Engineer: The target is a bacterial virulence factor domain-containing protein.

Target sequence: MAELTVIRWRDIPAQVTAKEGRTTARRLLPDRFQEAIDEAALRAGLFGTDDYLAEWQRDTKPCGDDLEAAVEEEATRIDTAYPVDVLETLARAGGLREGTPA

Starting minibinder: SLPRFVEDVETEFQFLHELVERRLKQVPMTPEIRAYYEEYMKYYNQLMRQIDDFFRTGRIDLRSFLNTIGQAGFWRLILMDAASKELKAIMLAQ

This is the structural model for those sequences.
Amino acid sequence: MAELTVIRWRDIPAQVTAKEGRTTARRLLPDRFQEAIDEAALRAGLFGTDDYLAEWQRDTKPCGDDLEAAVEEEATRIDTAYPVDVLETLARAGGLREGTPA
Amino acid sequence: SLPRFVEDVETEFQFLHELVERRLKQVPMTPEIRAYYEEYMKYYNQLMRQIDDFFRTGRIDLRSFLNTIGQAGFWRLILMDAASKELKAIMLAQ
Repeated sequence: MAELTVIRWRDIPAQVTAKEGRTTARRLLPDRFQEAIDEAALRAGLFGTDDYLAEWQRDTKPCGDDLEAAVEEEATRIDTAYPVDVLETLARAGGLREGTPA
Repeated sequence: SLPRFVEDVETEFQFLHELVERRLKQVPMTPEIRAYYEEYMKYYNQLMRQIDDFFRTGRIDLRSFLNTIGQAGFWRLILMDAASKELKAIMLAQ
């Protein structure tokens, strides 16, 4: 069964991976996502600390057999869902969505 | 199962390697960062070879494999700590 994984730092996505056995497709998100993560980590006081590394998370769900199509579809969905203003808001909040306890 | 475990290790370390390479594009390759990167790459490459050899031959020295995982993981953390501190210094200077 093929599985798709979105990798994020707190609530900010960074990468999409799809895997079936040893076959893997990957898609890095646009640079603005990593820039938002770096800003969020700096604002949260975590940058350069062990706690920064502890905040990486993975969300996995089943996906179709066309791994390249799966990562492209999910990366496009994320790209659309996270315009610059959404990422700036997340970054200012330390990478946490509204309603998430600090 | 052992094949699934080895696959999971492969997947995890390939992802972690992408994070290393992305961060290193953002910072100067200081002598300290270069030294840590060289240690990390030694064990990462050894780990990838052990995995490839396992799937080609069906053979793996499990004690050596677990040690290599530990070493690659250790040097990755040291490297990423140093690189992230360098990036923080750059960001604060701006």

Analyst: All structures and binding effects here are computed, not measured.

Engineer: The binder's D81, in helix 3, sits near another negative charge, the target's D50. Would D81K help or hurt the interaction?

Analyst: Neither, really, in the predictions. K81 finds no lasting partner, and the binder's E7 loses touch with the target's G21. The neighboring like charges apparently cost little. The starting sequence remains the working design.

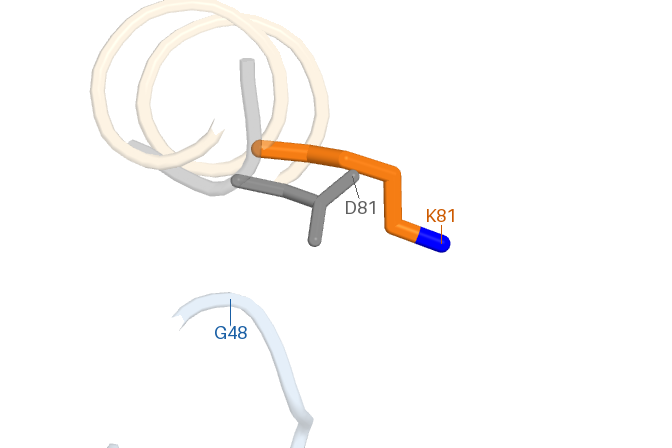
D81K near the target's G48, with the old side chain in gray, the new one in orange and the target in blue. In every panel, a dashed line is a polar contact in that particular model; the text goes by what most predictions agree on, which may be fewer bonds.

Engineer: In helix 1, the binder's Q26 hydrogen-bonds to the target's D38. Does binding get worse or better with Q26R?

Analyst: Far better, the predictions say. The arginine forms a salt bridge with D38 and lies against the target's E35, although the binder's E7 again leaves the target's G21. A long, positive side chain probably suits this acidic stretch of helix. Q26R joins the working design.

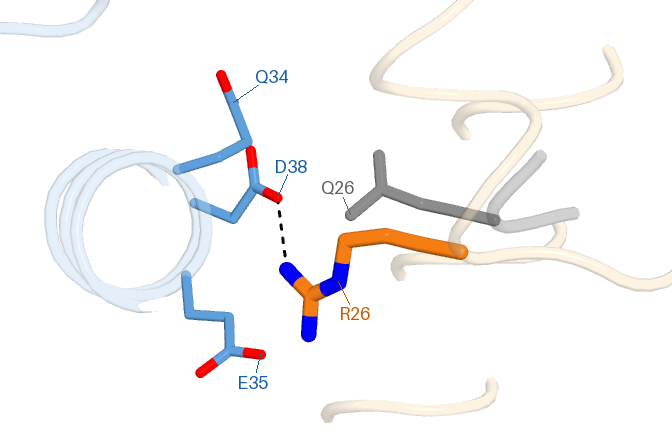
Q26R with the target's Q34, E35 and D38.

Engineer: R26E reverses the binder's charge beside the target's E35 and D38. Which bin does it go in: stronger binder, weaker binder, or no change?

Analyst: A much weaker binder, as modelled. The mutant cannot be placed reliably on the target, so its contacts are unknown. Repulsion between the glutamate and those acidic residues is a plausible cause. The arginine stays.

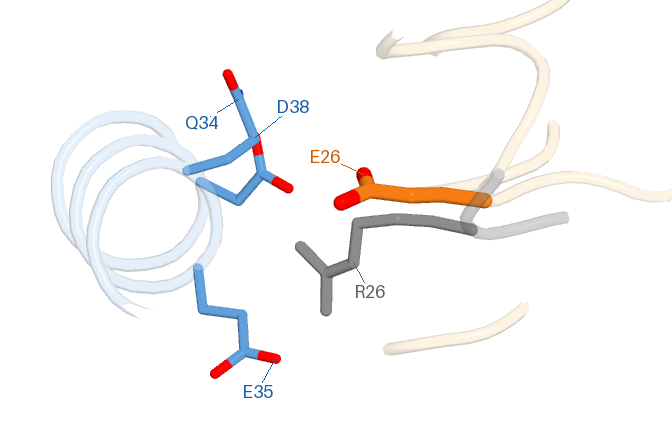
R26E with the target's Q34, E35 and D38.

Engineer: The binder's E10, in helix 1, makes a salt bridge with the target's R22. What is the expected outcome of E10L relative to the working design?

Analyst: Binding is expected to be impaired. L10 holds no stable contact, and the binder's D52 also loses its salt bridge to the same arginine. Leucine presumably offers nothing to replace the charge pairing, so E10 is kept.

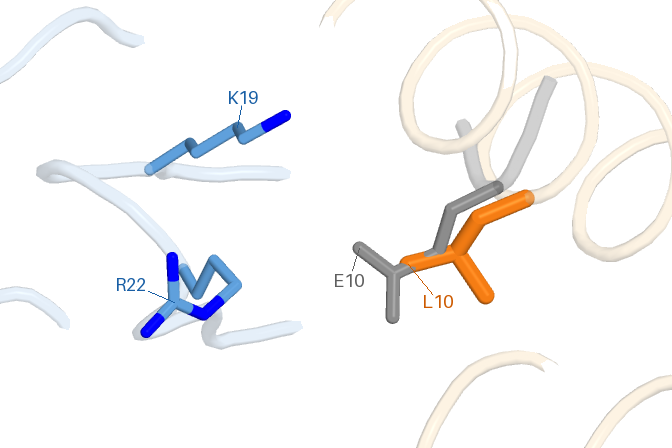
E10L with the target's K19 and R22.

Engineer: Also in helix 1, the binder's E12 forms a salt bridge with the target's R58. How does E12W stack up against the working design?

Analyst: Behind it in predicted binding. The tryptophan only grazes R58. Farther off, the binder's R22 loses a hydrogen bond to the target's Q15, and the binder's L92 comes away from the target's L42. An aromatic ring can stack on arginine, but here it seems a poor substitute for an opposite charge. E12 remains.

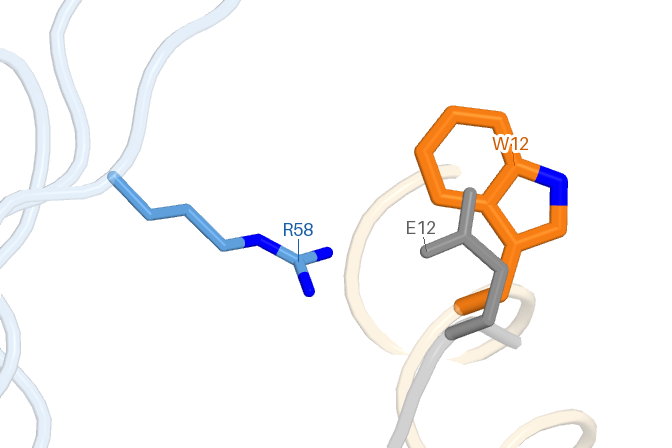
E12W with the target's R58.

Engineer: R26A trims away the binder side chain that reaches the target's E35 and D38. Better binder, worse binder, or equivalent?

Analyst: A far worse binder, by prediction. Alanine makes no persistent contact with the target. It adds no negative charge, which suggests that simply losing the arginine's reach and attraction is costly. The mutation is dropped.

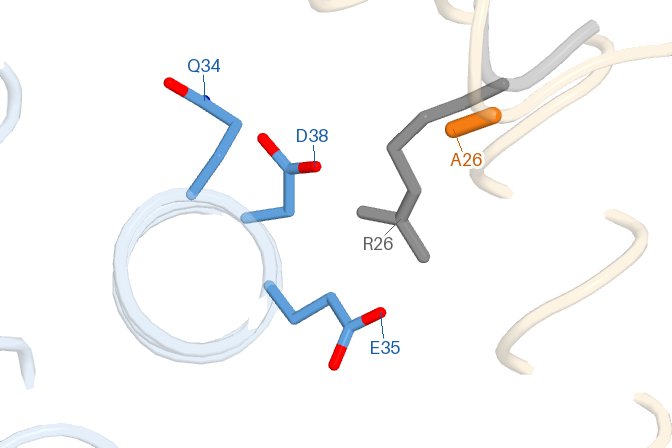
R26A with the target's Q34, E35 and D38.

Engineer: E10K puts a positive charge where the binder's glutamate pairs with the target's R22. Would it help or hurt?

Analyst: It is predicted to hurt. K10 settles on no target residue, and the bridge from the binder's D52 to that arginine disappears again. Lysine may be repelled here, but neutral leucine also falls behind, so the missing acid is the simplest shared explanation. The working design keeps E10.

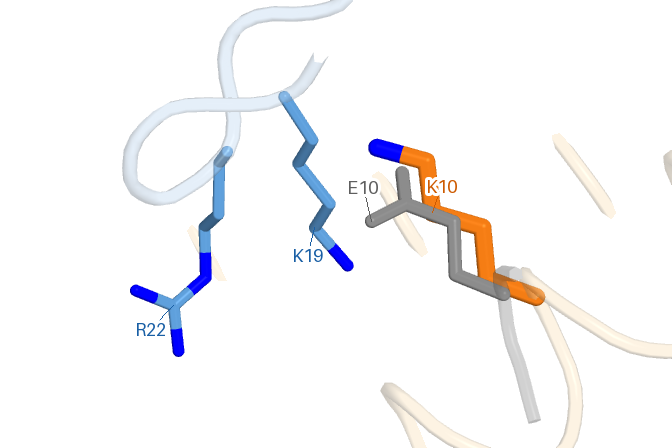
E10K with the target's K19 and R22.

Engineer: R26S places a small polar residue where the binder's arginine meets the target's E35 and D38. Does binding get worse or better?

Analyst: Much worse, according to the predictions. Serine can form hydrogen bonds, but it gains no steady hold here, probably because it is too short. Arginine is well ahead of glutamine, glutamate, alanine and serine, and it stays. These mutants do not separate the value of its length from that of its charge.

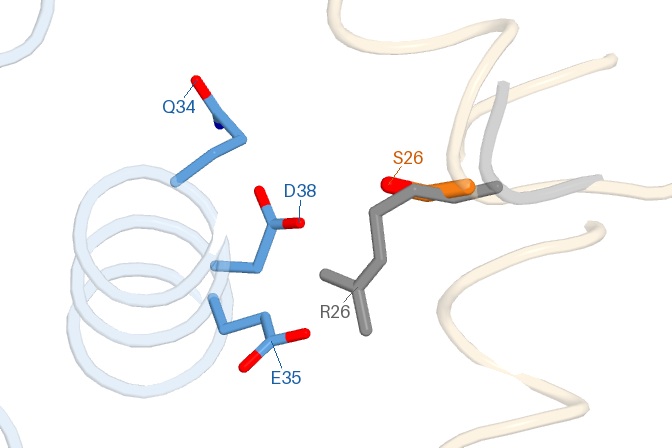
R26S with the target's Q34, E35 and D38.

Engineer: Early in helix 1, the binder's E7 has a salt bridge to the target's K19 in the working design. How would you sort E7D: stronger binder, weaker binder, or no change?

Analyst: A stronger binder, as computed. D7 pairs with both K19 and R22 of the target, while the binder's D52 gives up its bridge to that arginine. Aspartate is one carbon shorter than glutamate and may hold the same charge in a better place between these basic residues. E7D is carried forward alongside Q26R.

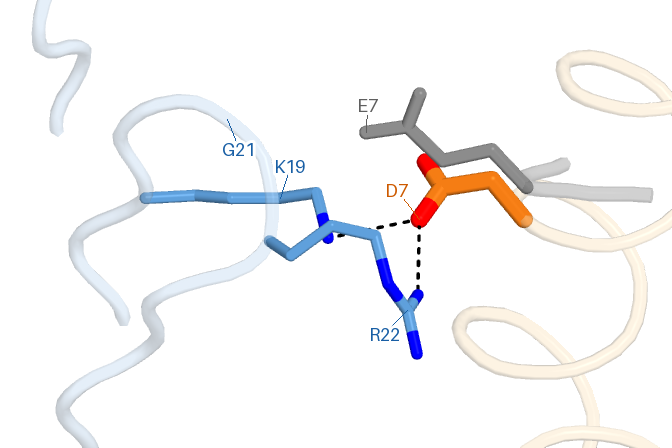
E7D with the target's K19, G21 and R22.

Engineer: The binder's S84, in helix 3, just brushes the target's F47. What outcome is expected for S84I relative to the working design?

Analyst: Predicted binding is greatly impaired. I84 presses against G48 in a target loop, and the binder's M91 loses contact with F47. Meanwhile, the binder's T11 gains a hydrogen bond to the target's K19, and the binder's R22 meets the target's L28. The bulky, branched side chain may crowd the loop and disturb packing around F47, outweighing those gains. S84 is retained.

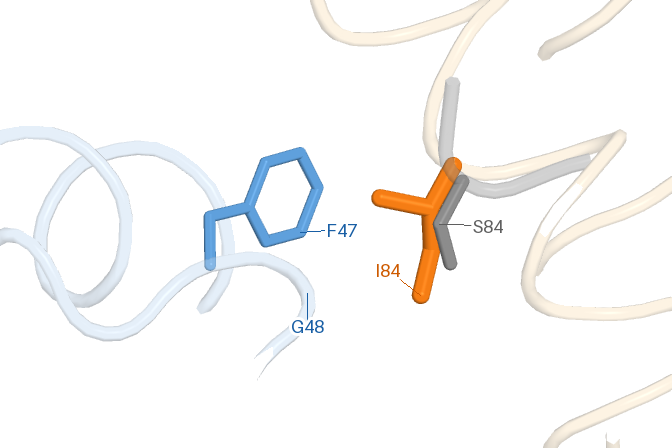
S84I with the target's F47 and G48.

Engineer: In the same helix, the binder's R76 makes only glancing contact with the target's L53. How does R76F compare with the working design?

Analyst: It comes out ahead in modelled binding. The phenyl ring rests against L53, and the binder's L87 picks up contact with the target's D38. A nonpolar ring is probably a better neighbor for leucine than a charged side chain is. The working design now carries E7D/Q26R/R76F.

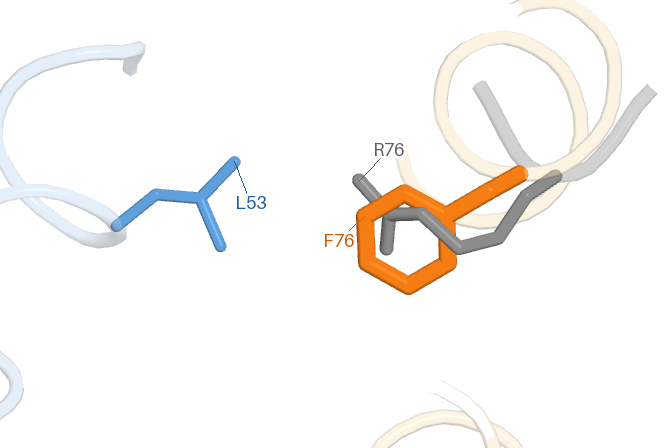
R76F with the target's L53.

Engineer: Near the end of helix 3, the binder's L92 sits against the target's L42. Is L92Y a better binder, a worse binder, or equivalent?

Analyst: Equivalent, by prediction. Tyrosine also leans on L42, and its larger ring and hydroxyl find no new partner. Either side chain seems to supply enough nonpolar surface, so L92 stays.

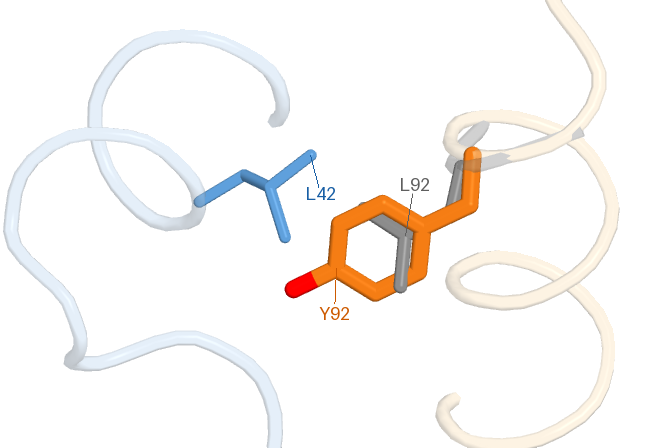
L92Y with the target's L42.

Engineer: The binder's Q14, in helix 1, hydrogen-bonds to the target's own R26, which lies on a strand. Would Q14K help or hurt?

Analyst: Neither, as far as the predictions show. The hydrogen bond goes, and the lysine has no regular partner on the target. That bond may be worth little, and a flexible lysine can probably keep its charge away from the arginine. Q14 is kept.

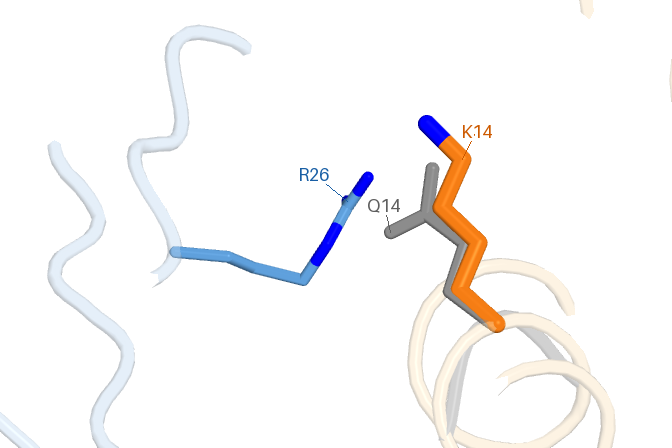
Q14K with the target's R26.

Engineer: Q14A removes the binder's amide that bonds to the target's R26. Is binding worse or better with this mutant?

Analyst: Most likely neither, since predicted binding is about the same. Alanine only skims the arginine, which supports the idea that the glutamine's hydrogen bond is dispensable. The working design is unchanged.

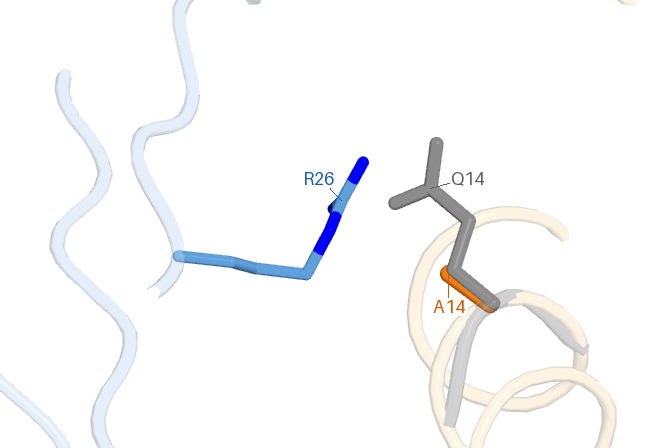
Q14A with the target's R26.

Engineer: Q14E swaps that same hydrogen-bonding amide for an acid, facing the target's R26. Stronger binder, weaker binder, or no change?

Analyst: No real change is predicted. E14 forms a salt bridge with the arginine, and the binder's R22 gains contact with the target's L28. The contacts do not explain why this brings no benefit, though the cost of drawing charged groups out of water may offset their attraction. Q14 remains.

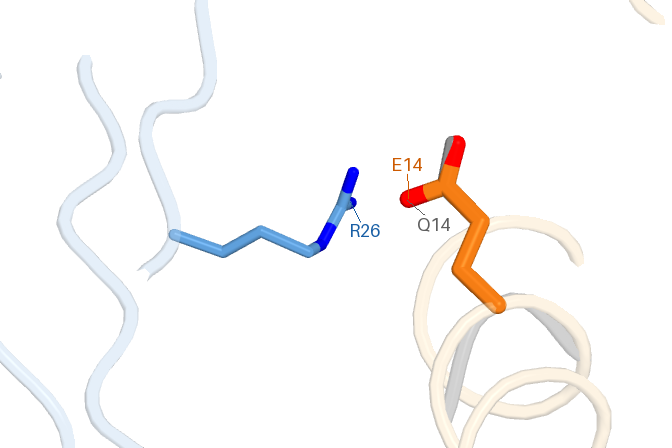
Q14E with the target's R26.

Engineer: Q14W sets a large aromatic side chain in place of the binder's glutamine bonded to the target's R26. What is the expected outcome relative to the working design?

Analyst: Binding is expected to be comparable. The tryptophan lies across the target's T17 and R26 without any clear advantage. Positive, negative, small and bulky replacements all come out level, so this position seems to contribute little. The mutation is not kept.

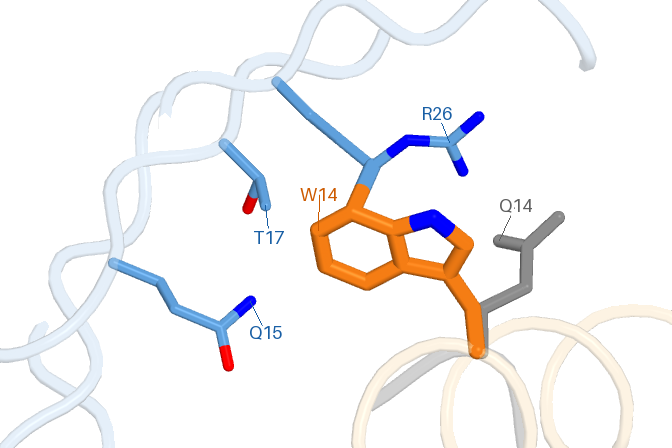
Q14W with the target's Q15, T17 and R26.

Engineer: Which design is best overall?

Analyst: E7D/Q26R/R76F. It is predicted to bind far better than the starting design, and its interface is modelled with confidence.

Final sequence: SLPRFVDDVETEFQFLHELVERRLKRVPMTPEIRAYYEEYMKYYNQLMRQIDDFFRTGRIDLRSFLNTIGQAGFWFLILMDAASKELKAIMLAQ

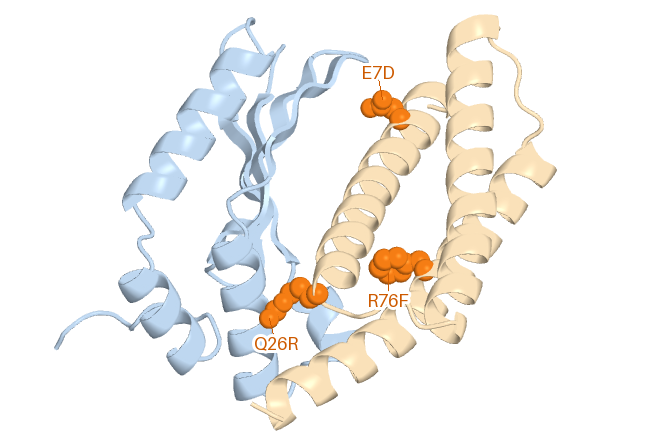
The whole final complex, with the target in pale blue, the binder in pale orange and the E7D/Q26R/R76F side chains as orange spheres.

Engineer: What does this target want from a binder?

Analyst: The predictions favor matched charges along helix 1. The clearest preference is for arginine at binder position 26, against the target's E35 and D38. Acids are favored at binder positions 7, 10 and 12, facing the target's K19, R22 and R58, with aspartate preferred over glutamate at 7. The binder's R23 and K25 also pair with the target's D38 and D31, respectively, though no mutant tests them.

Along helix 3, the predictions favor nonpolar contact that fits the available room: phenylalanine at binder position 76 against the target's L53, and a small residue such as serine at 84. The binder's L87, K88, M91 and L92 cover the target's patch around L42 and F47. Of these, only 92 is varied, and leucine and tyrosine serve about equally. Binder position 14 accepts every replacement tried, so an added contact need not improve predicted binding.

The changes to avoid, by these predictions, are a short or acidic side chain at binder position 26, loss of the acid at 10 or 12, and a bulky, branched residue such as isoleucine at 84.